# Designing a minibinder against biotin carboxyl carrier protein

The target is the bacterial biotin carboxyl carrier protein of acetyl-CoA carboxylase.

Target sequence: MVGTYYGSASPNSDPFVVEGQEVKVGDTLCIIEAMKMMNQIESDKSGRISKILVENGNPVEFDQILFIIE

Starting binder: SSSGSGEISIKKVLRQILDNNVKKYKKKAKEEGGIDEDYIDEVKDELEDLLDKIEDNPGAIKEFIEKPTDFTDEVFS

The predicted pose of the binder on its target:
């Protein structure tokens, strides 16, 4: 386990993105809690979210893929 | 492998987290004057090396997980 994935700004908020949503470089996709900090993760690619491979509150591993953007 | 599709992986995410936190800590260090920016860069380089090492040697992930915590504890605890 490297950290924890959060798909929204808070446990009661709507997710930052959903499958089928278009995103641009710099759009916030999720928060990863690591190093005792909440880190907003931005897309480095423009496109449509084809797949989200993790769920809110799930642990993440180093070789895990989180999003597929097409 | 295709240029037409992109993946957001944990490795890319961890590099982004590292870069963002390094910038934040350097800004704080300049304002408060308590932390050497060169030390922050040295720790960043070590963590980046660990990220690359983990791809080849999964056993190194324990060291990477513990090292970022030690860094934040040493700098801000």

All structures and outcomes here are computed predictions, and none has been checked by experiment.

## Round 1

The starting binder, our first template, receives p.Gly4Ser + p.Asn21Glu + p.Ile61Leu. Gly4 grazes target Glu70, Asn21 hydrogen-bonds to target Asn39, and Ile61 rests against target Val2 and Phe62.

Predicted binding is essentially unchanged, so the template stays. Leu61 keeps both partners, while Glu21 loses the hydrogen bond, suggesting that this bond contributes little.

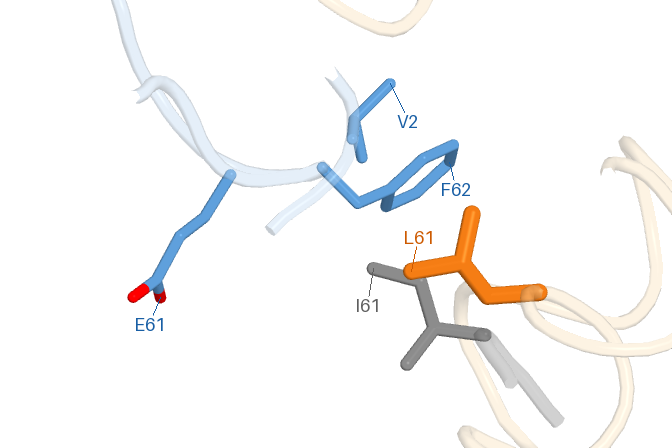
Binder p.Ile61Leu (old side chain gray, new orange) beside target Val2, Glu61 and Phe62 (blue). Dashes in these pictures mark polar contacts in a single prediction; the text counts only contacts that most of the models share.

## Round 2

Next comes p.Ile8Leu + p.Ile10Val + p.Pro68Met. Strand residue Ile8 touches target Phe67 and Ile69, Ile10 nestles among target Val2, Val60, Phe62 and Leu66, and Pro68 meets target Met35.

The combination is expected to enhance affinity and becomes the template. Val10 and Met68 keep those partners, Leu8 releases target Ile69, and binder Thr72 reaches target Met37. A better hydrophobic fit is plausible, though no single substitution can be credited.

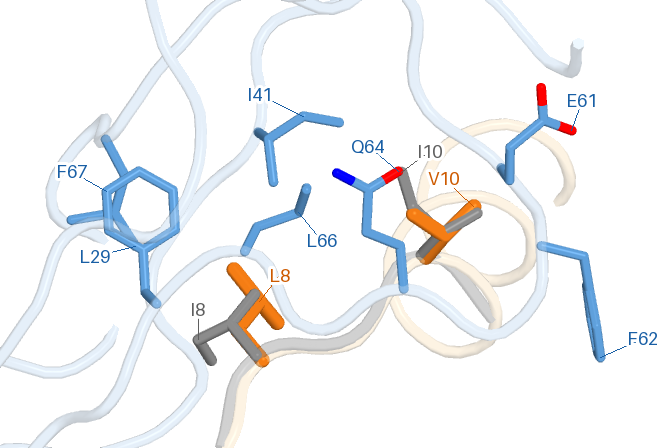
Binder p.Ile8Leu + p.Ile10Val near target Phe62, Leu66 and Phe67.

## Round 3

In p.Ser5Asn + p.Val13Tyr + p.Thr69Asp, the outgoing Ser5 skims the target, Val13 contacts target Ile32 and Ile41, and Thr69 touches target Lys36.

This set is predicted to diminish binding and is dropped. Asp69 gains a hydrogen bond to the target backbone, but Tyr13 trades target Ile32 for Leu66. Its ring may be too bulky here.

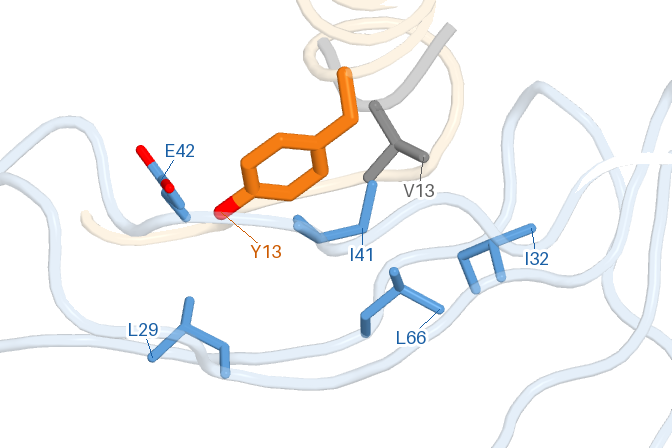
Binder p.Val13Tyr among target Ile32, Ile41 and Leu66.

## Round 4

The substitutions are p.Glu42Asp + p.Ile54Val + p.Thr69Ile. Binder Glu42 has no stable partner, Ile54 in helix 2 touches target Phe62, and Thr69 in helix 3 meets target Lys36.

Together they are predicted to boost binding and are carried forward. Val54 retains its contact, and binder Ile69 and Ile65 both reach target Met35. Covering that methionine may outweigh the losses, which include binder Asn21's hydrogen bond.

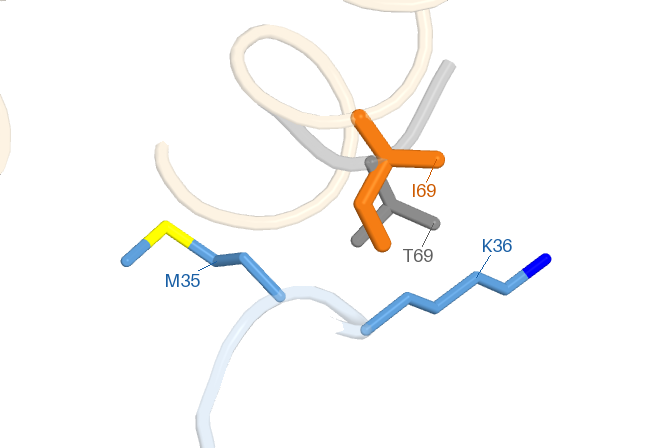
Binder p.Thr69Ile beside target Met35 and Lys36.

## Round 5

Consider p.Glu7Ala + p.Asn21Gln + p.Asn57Asp + p.Met68Phe. Binder Glu7, Asn21 and Met68 touch target Ile65, Met37 and Met35 respectively; Asn57 makes no lasting contact.

Expected affinity holds level, and the template stands. Those contacts persist, and Phe68 adds target Met37. Ala7 still reaches target Ile65, so the glutamate's charge seems dispensable.

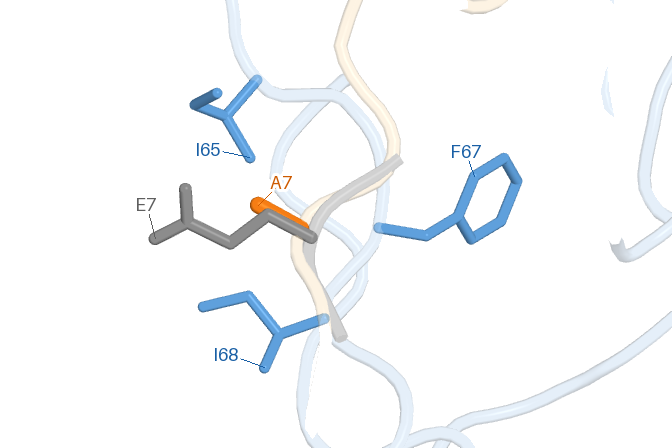
Binder p.Glu7Ala near target Ile65, Phe67 and Ile68.

## Round 6

This round tests p.Gly6Thr + p.Val13Met + p.Val54Ile + p.Phe64Met. Gly6 pairs backbones with target Ile69, Val13 contacts target Ile32 and Ile41, Val54 meets target Phe62, and Phe64 covers target Met35.

The set is expected to reduce affinity sharply and is discarded. Thr6 and Met13 add contacts, but Met64 leaves the target, and binder Lys11 and Leu14 lose target Phe62. The longer Met13 may displace helix 1, and losing the aromatic ring may also hurt.

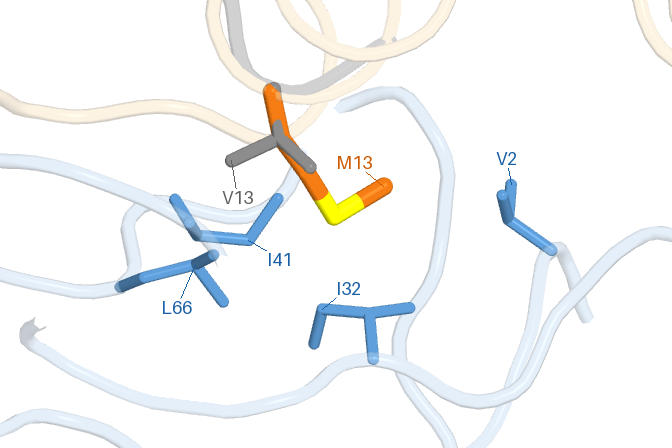
Binder p.Val13Met among target Val2, Ile32, Ile41 and Leu66.

## Round 7

With p.Gly4Leu + p.Ser5Asp + p.Val54Ile, the positions involved are unengaged Gly4, Ser5 brushing target Lys45, and Val54 against target Phe62.

Predicted binding hardly moves, leaving the template in place. Contacts are also unchanged, so position 54 apparently accepts either branched side chain.

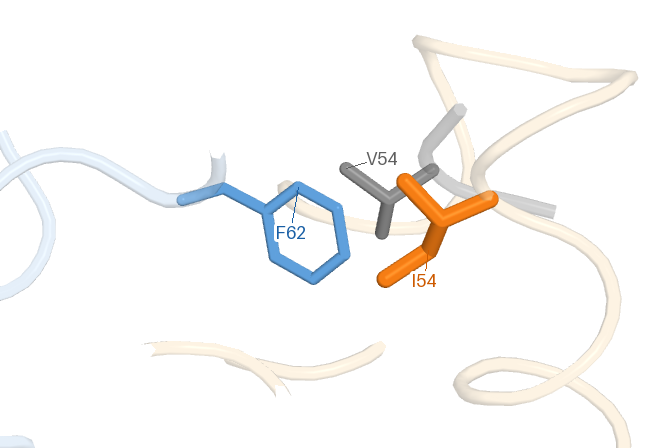
Binder p.Val54Ile beside target Phe62.

## Round 8

Helix 1 receives p.Gln16Glu + p.Ile17Val. Gln16 touches target Ile41 and hydrogen-bonds to the backbone of target Glu42, while Ile17 contacts target Met35, Asn39 and Ile41.

The pair is predicted to diminish binding and is not kept. Both residues lose target Ile41, and Glu16, lacking an amide donor, places a negative charge near target Glu42. Repulsion, the missing bond and thinner packing could each contribute.

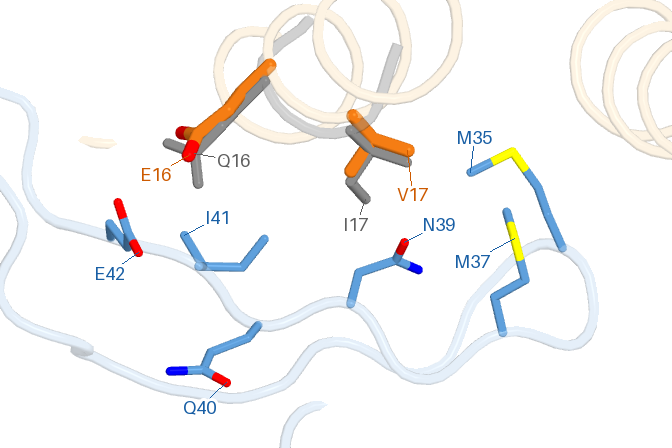
Binder p.Gln16Glu + p.Ile17Val near target Met35, Asn39, Ile41 and Glu42.

## Round 9

Now take p.Val13Ala + p.Leu14Ala + p.Ile61Leu + p.Phe64Met. Val13 lies against target Ile32 and Ile41, Leu14 against target Val2 and Phe62, Ile61 against target Val2, and Phe64 against target Met35.

These are expected to reduce affinity greatly, so the template stays. Although Leu61 adds target Phe62, Ala13 keeps only target Ile41, and Ala14 and Met64 scarcely reach the surface. The alanines probably leave the hydrophobic interface underfilled.

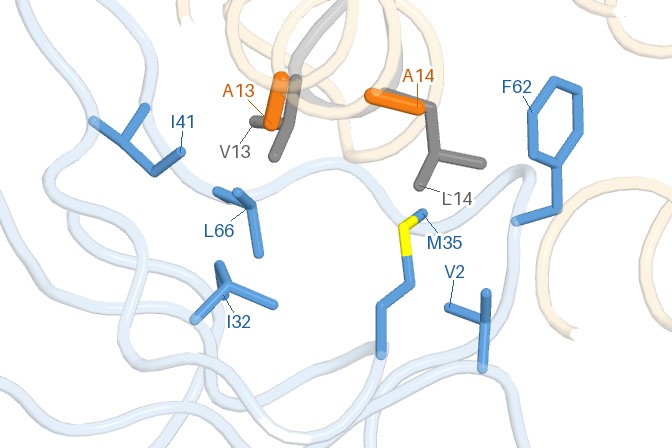
Binder p.Val13Ala + p.Leu14Ala facing target Val2, Ile32, Ile41 and Phe62.

## Round 10

The next pair is p.Ser9Thr + p.Ile65Glu. Strand residue Ser9 grazes target residues 64 to 66, and binder Ile65 contacts target Met35.

Predicted to boost binding, both enter the template. Thr9 settles against target Ile65, perhaps through its added methyl group, while Glu65 still touches target Met35.

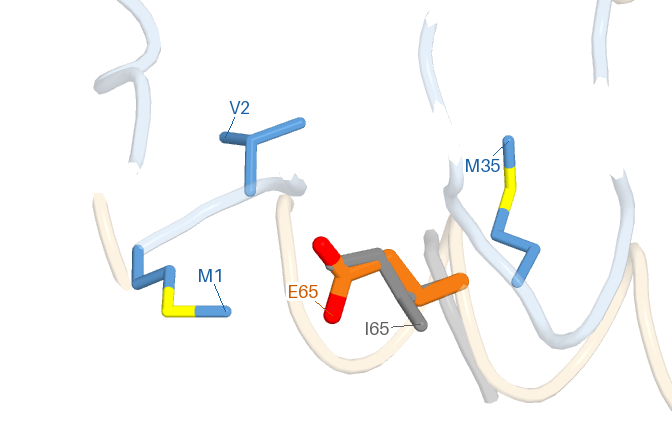
Binder p.Ile65Glu near target Met1, Val2 and Met35.

## Round 11

In p.Lys30Arg + p.Glu55Asp + p.Thr72Ala, the original Lys30 lacks a target partner, Glu55 leans on target Phe62, and Thr72 brushes target Met37.

The trio is expected to enhance affinity and is adopted. Arg30 and Ala72 make no stable contact, and Asp55 sits near the like-charged target Asp63. These contacts do not explain the gain.

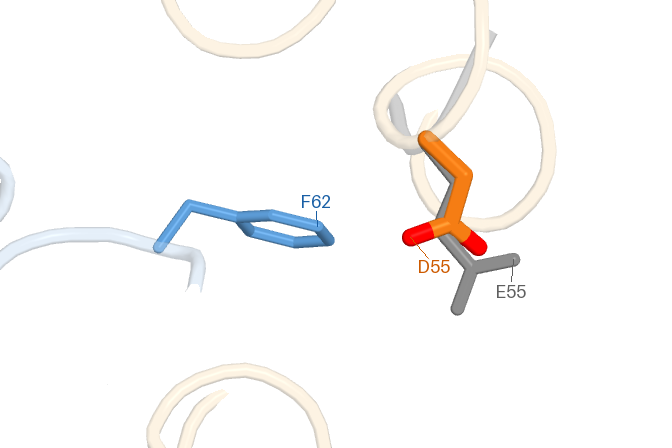
Binder p.Glu55Asp beside target Phe62.

## Round 12

The template receives p.Gly6Val + p.Thr9Ile + p.Val54Trp + p.Ile61Ser. Gly6 bonds to the backbone of target Ile69, while Thr9, Val54 and Ile61 touch target Ile65, Phe62 and Val2 respectively.

This is predicted to diminish binding substantially and is set aside. Val6 reaches target Lys45, and Trp54 and Ser61 both meet target Phe62, which binder Lys11 loses. Crowding by tryptophan or strain at position 6 may shift helix 1.

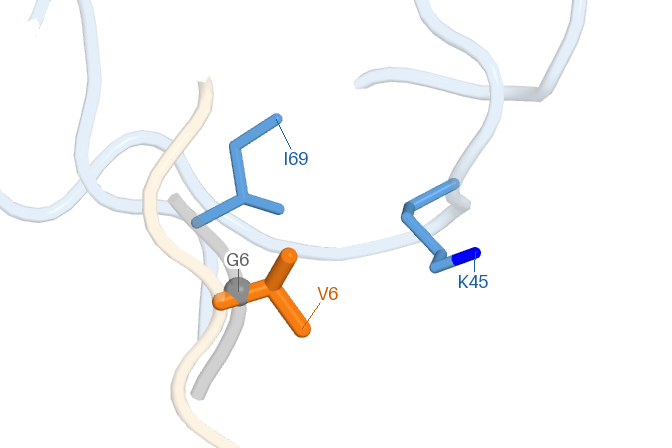
Binder p.Gly6Val near target Lys45 and Ile69.

## Round 13

Near the N-terminus comes p.Ser5Tyr + p.Gly6Leu + p.Glu7Met. Ser5 skims the target's C-terminus, Gly6 pairs with target Ile69, and Glu7 touches target Ile65.

The change is expected to reduce affinity and is dropped. Yet Tyr5 engages target Ile68 and Glu70, and Leu6 adds target Asp44 and Lys45. Glycine's backbone freedom may matter more than these extra contacts.

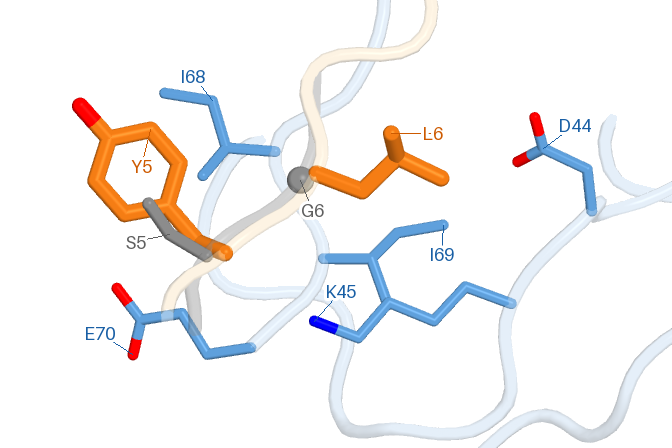
Binder p.Ser5Tyr + p.Gly6Leu beside target Asp44, Lys45, Ile68 and Glu70.

## Round 14

Here the set is p.Gly4Trp + p.Val10Glu + p.Lys12Tyr. Gly4's backbone hydrogen-bonds to target Lys45, Val10 sits among target Val2, Val60, Phe62 and Leu66, and Lys12 grazes target Asp44.

It is predicted to diminish binding severely, and the template is retained. No reliable bound arrangement emerges, so new contacts cannot be assigned. The cost of burying Glu10's charge in a hydrophobic pocket is a likely cause.

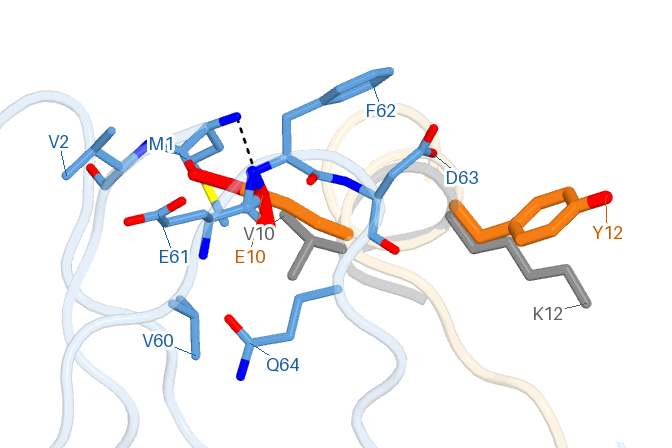
Binder p.Val10Glu + p.Lys12Tyr with target Val2, Val60, Phe62 and Gln64.

## Round 15

Consider p.Ser3Ala + p.Asp19Arg + p.Asp38Lys + p.Ile61Leu. Of the outgoing residues, only Ile61 has a steady partner, target Val2.

These substitutions are expected to enhance affinity and form the new template. Leu61 switches to target Phe62, and the others remain unengaged. Since Leu61 also appears in rounds without a gain, the added positive charge may help by complementing this acidic target at a distance.

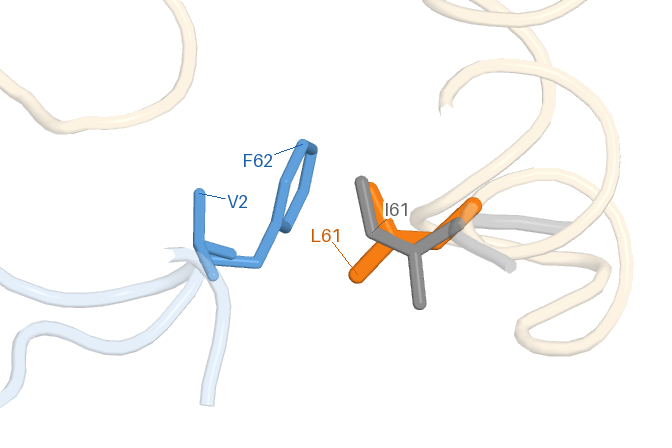
Binder p.Ile61Leu beside target Val2 and Phe62.

## Round 16

In p.Leu51Met + p.Val54Ser + p.Ile69Phe, Leu51 grazes target Phe62, Val54 rests on that same ring, and binder Ile69 contacts target Met35 and Lys36.

The set is predicted to diminish binding markedly and is rejected. Met51 and Ser54 touch target Phe62, but Phe69 loses both partners and only brushes target Met1. Its bulk may shift the binder, and serine probably covers an aromatic ring poorly.

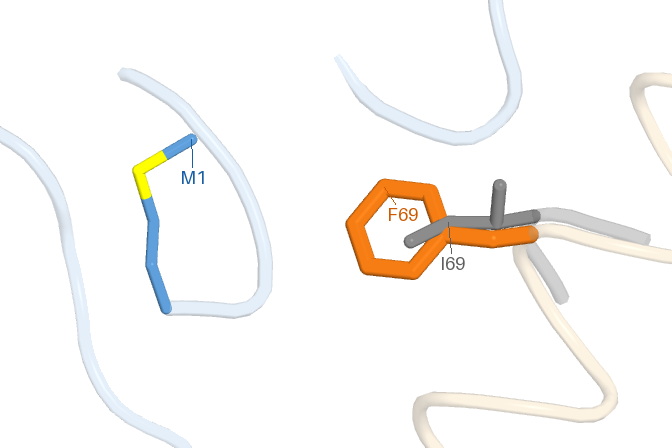
Binder p.Ile69Phe near target Met1, with the old binder overlaid on the new pose.

## What this target wants

The best design comes from round 15 and is predicted to bind far better than the start. It combines the substitutions of rounds 2, 4, 10, 11 and 15.

Final binder: SSAGSGELTVKKVLRQILRNNVKKYKKKAREEGGIDEKYIDDVKDELEDLLDKVDDNPGALKEFEEKMIDFADEVFS

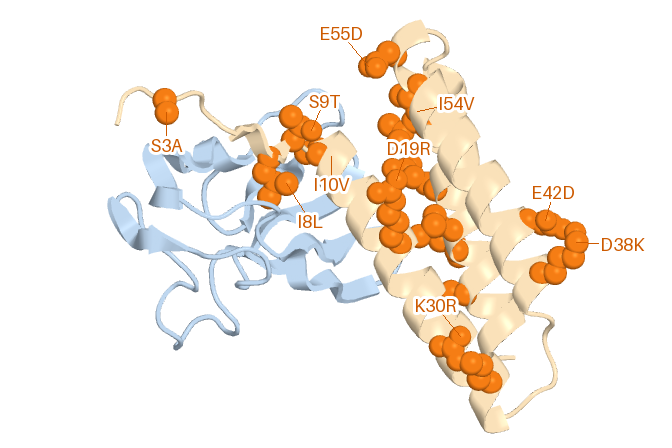
The final complex, with the target pale blue, the binder pale orange and side chains differing from the start as orange spheres.

The predictions favor a binder strand whose Gly6 and Leu8 pair with the target backbone, followed by a closely fitting hydrophobic helix. Val10 occupies the pocket around target Val60 and Leu66, Val13 covers target Ile32 and Ile41, and Leu14 and Ile17 extend this aliphatic face. Gln16 supplies a neutral hydrogen-bond donor beside target Glu42.

On the other helices, they favor medium-sized aliphatic residues at binder positions 54 and 61 against target Phe62, with Phe64, Met68 and Ile69 surrounding target Met35.

Because substitutions come in groups, individual cautions remain inferences. On the binder, the predictions disfavor replacing Gly6 or Phe64, acidic residues at 10 or 16, resizing Val13, and trimming Leu14 or Ile17. They also argue against very bulky or polar replacements at 54 and 69.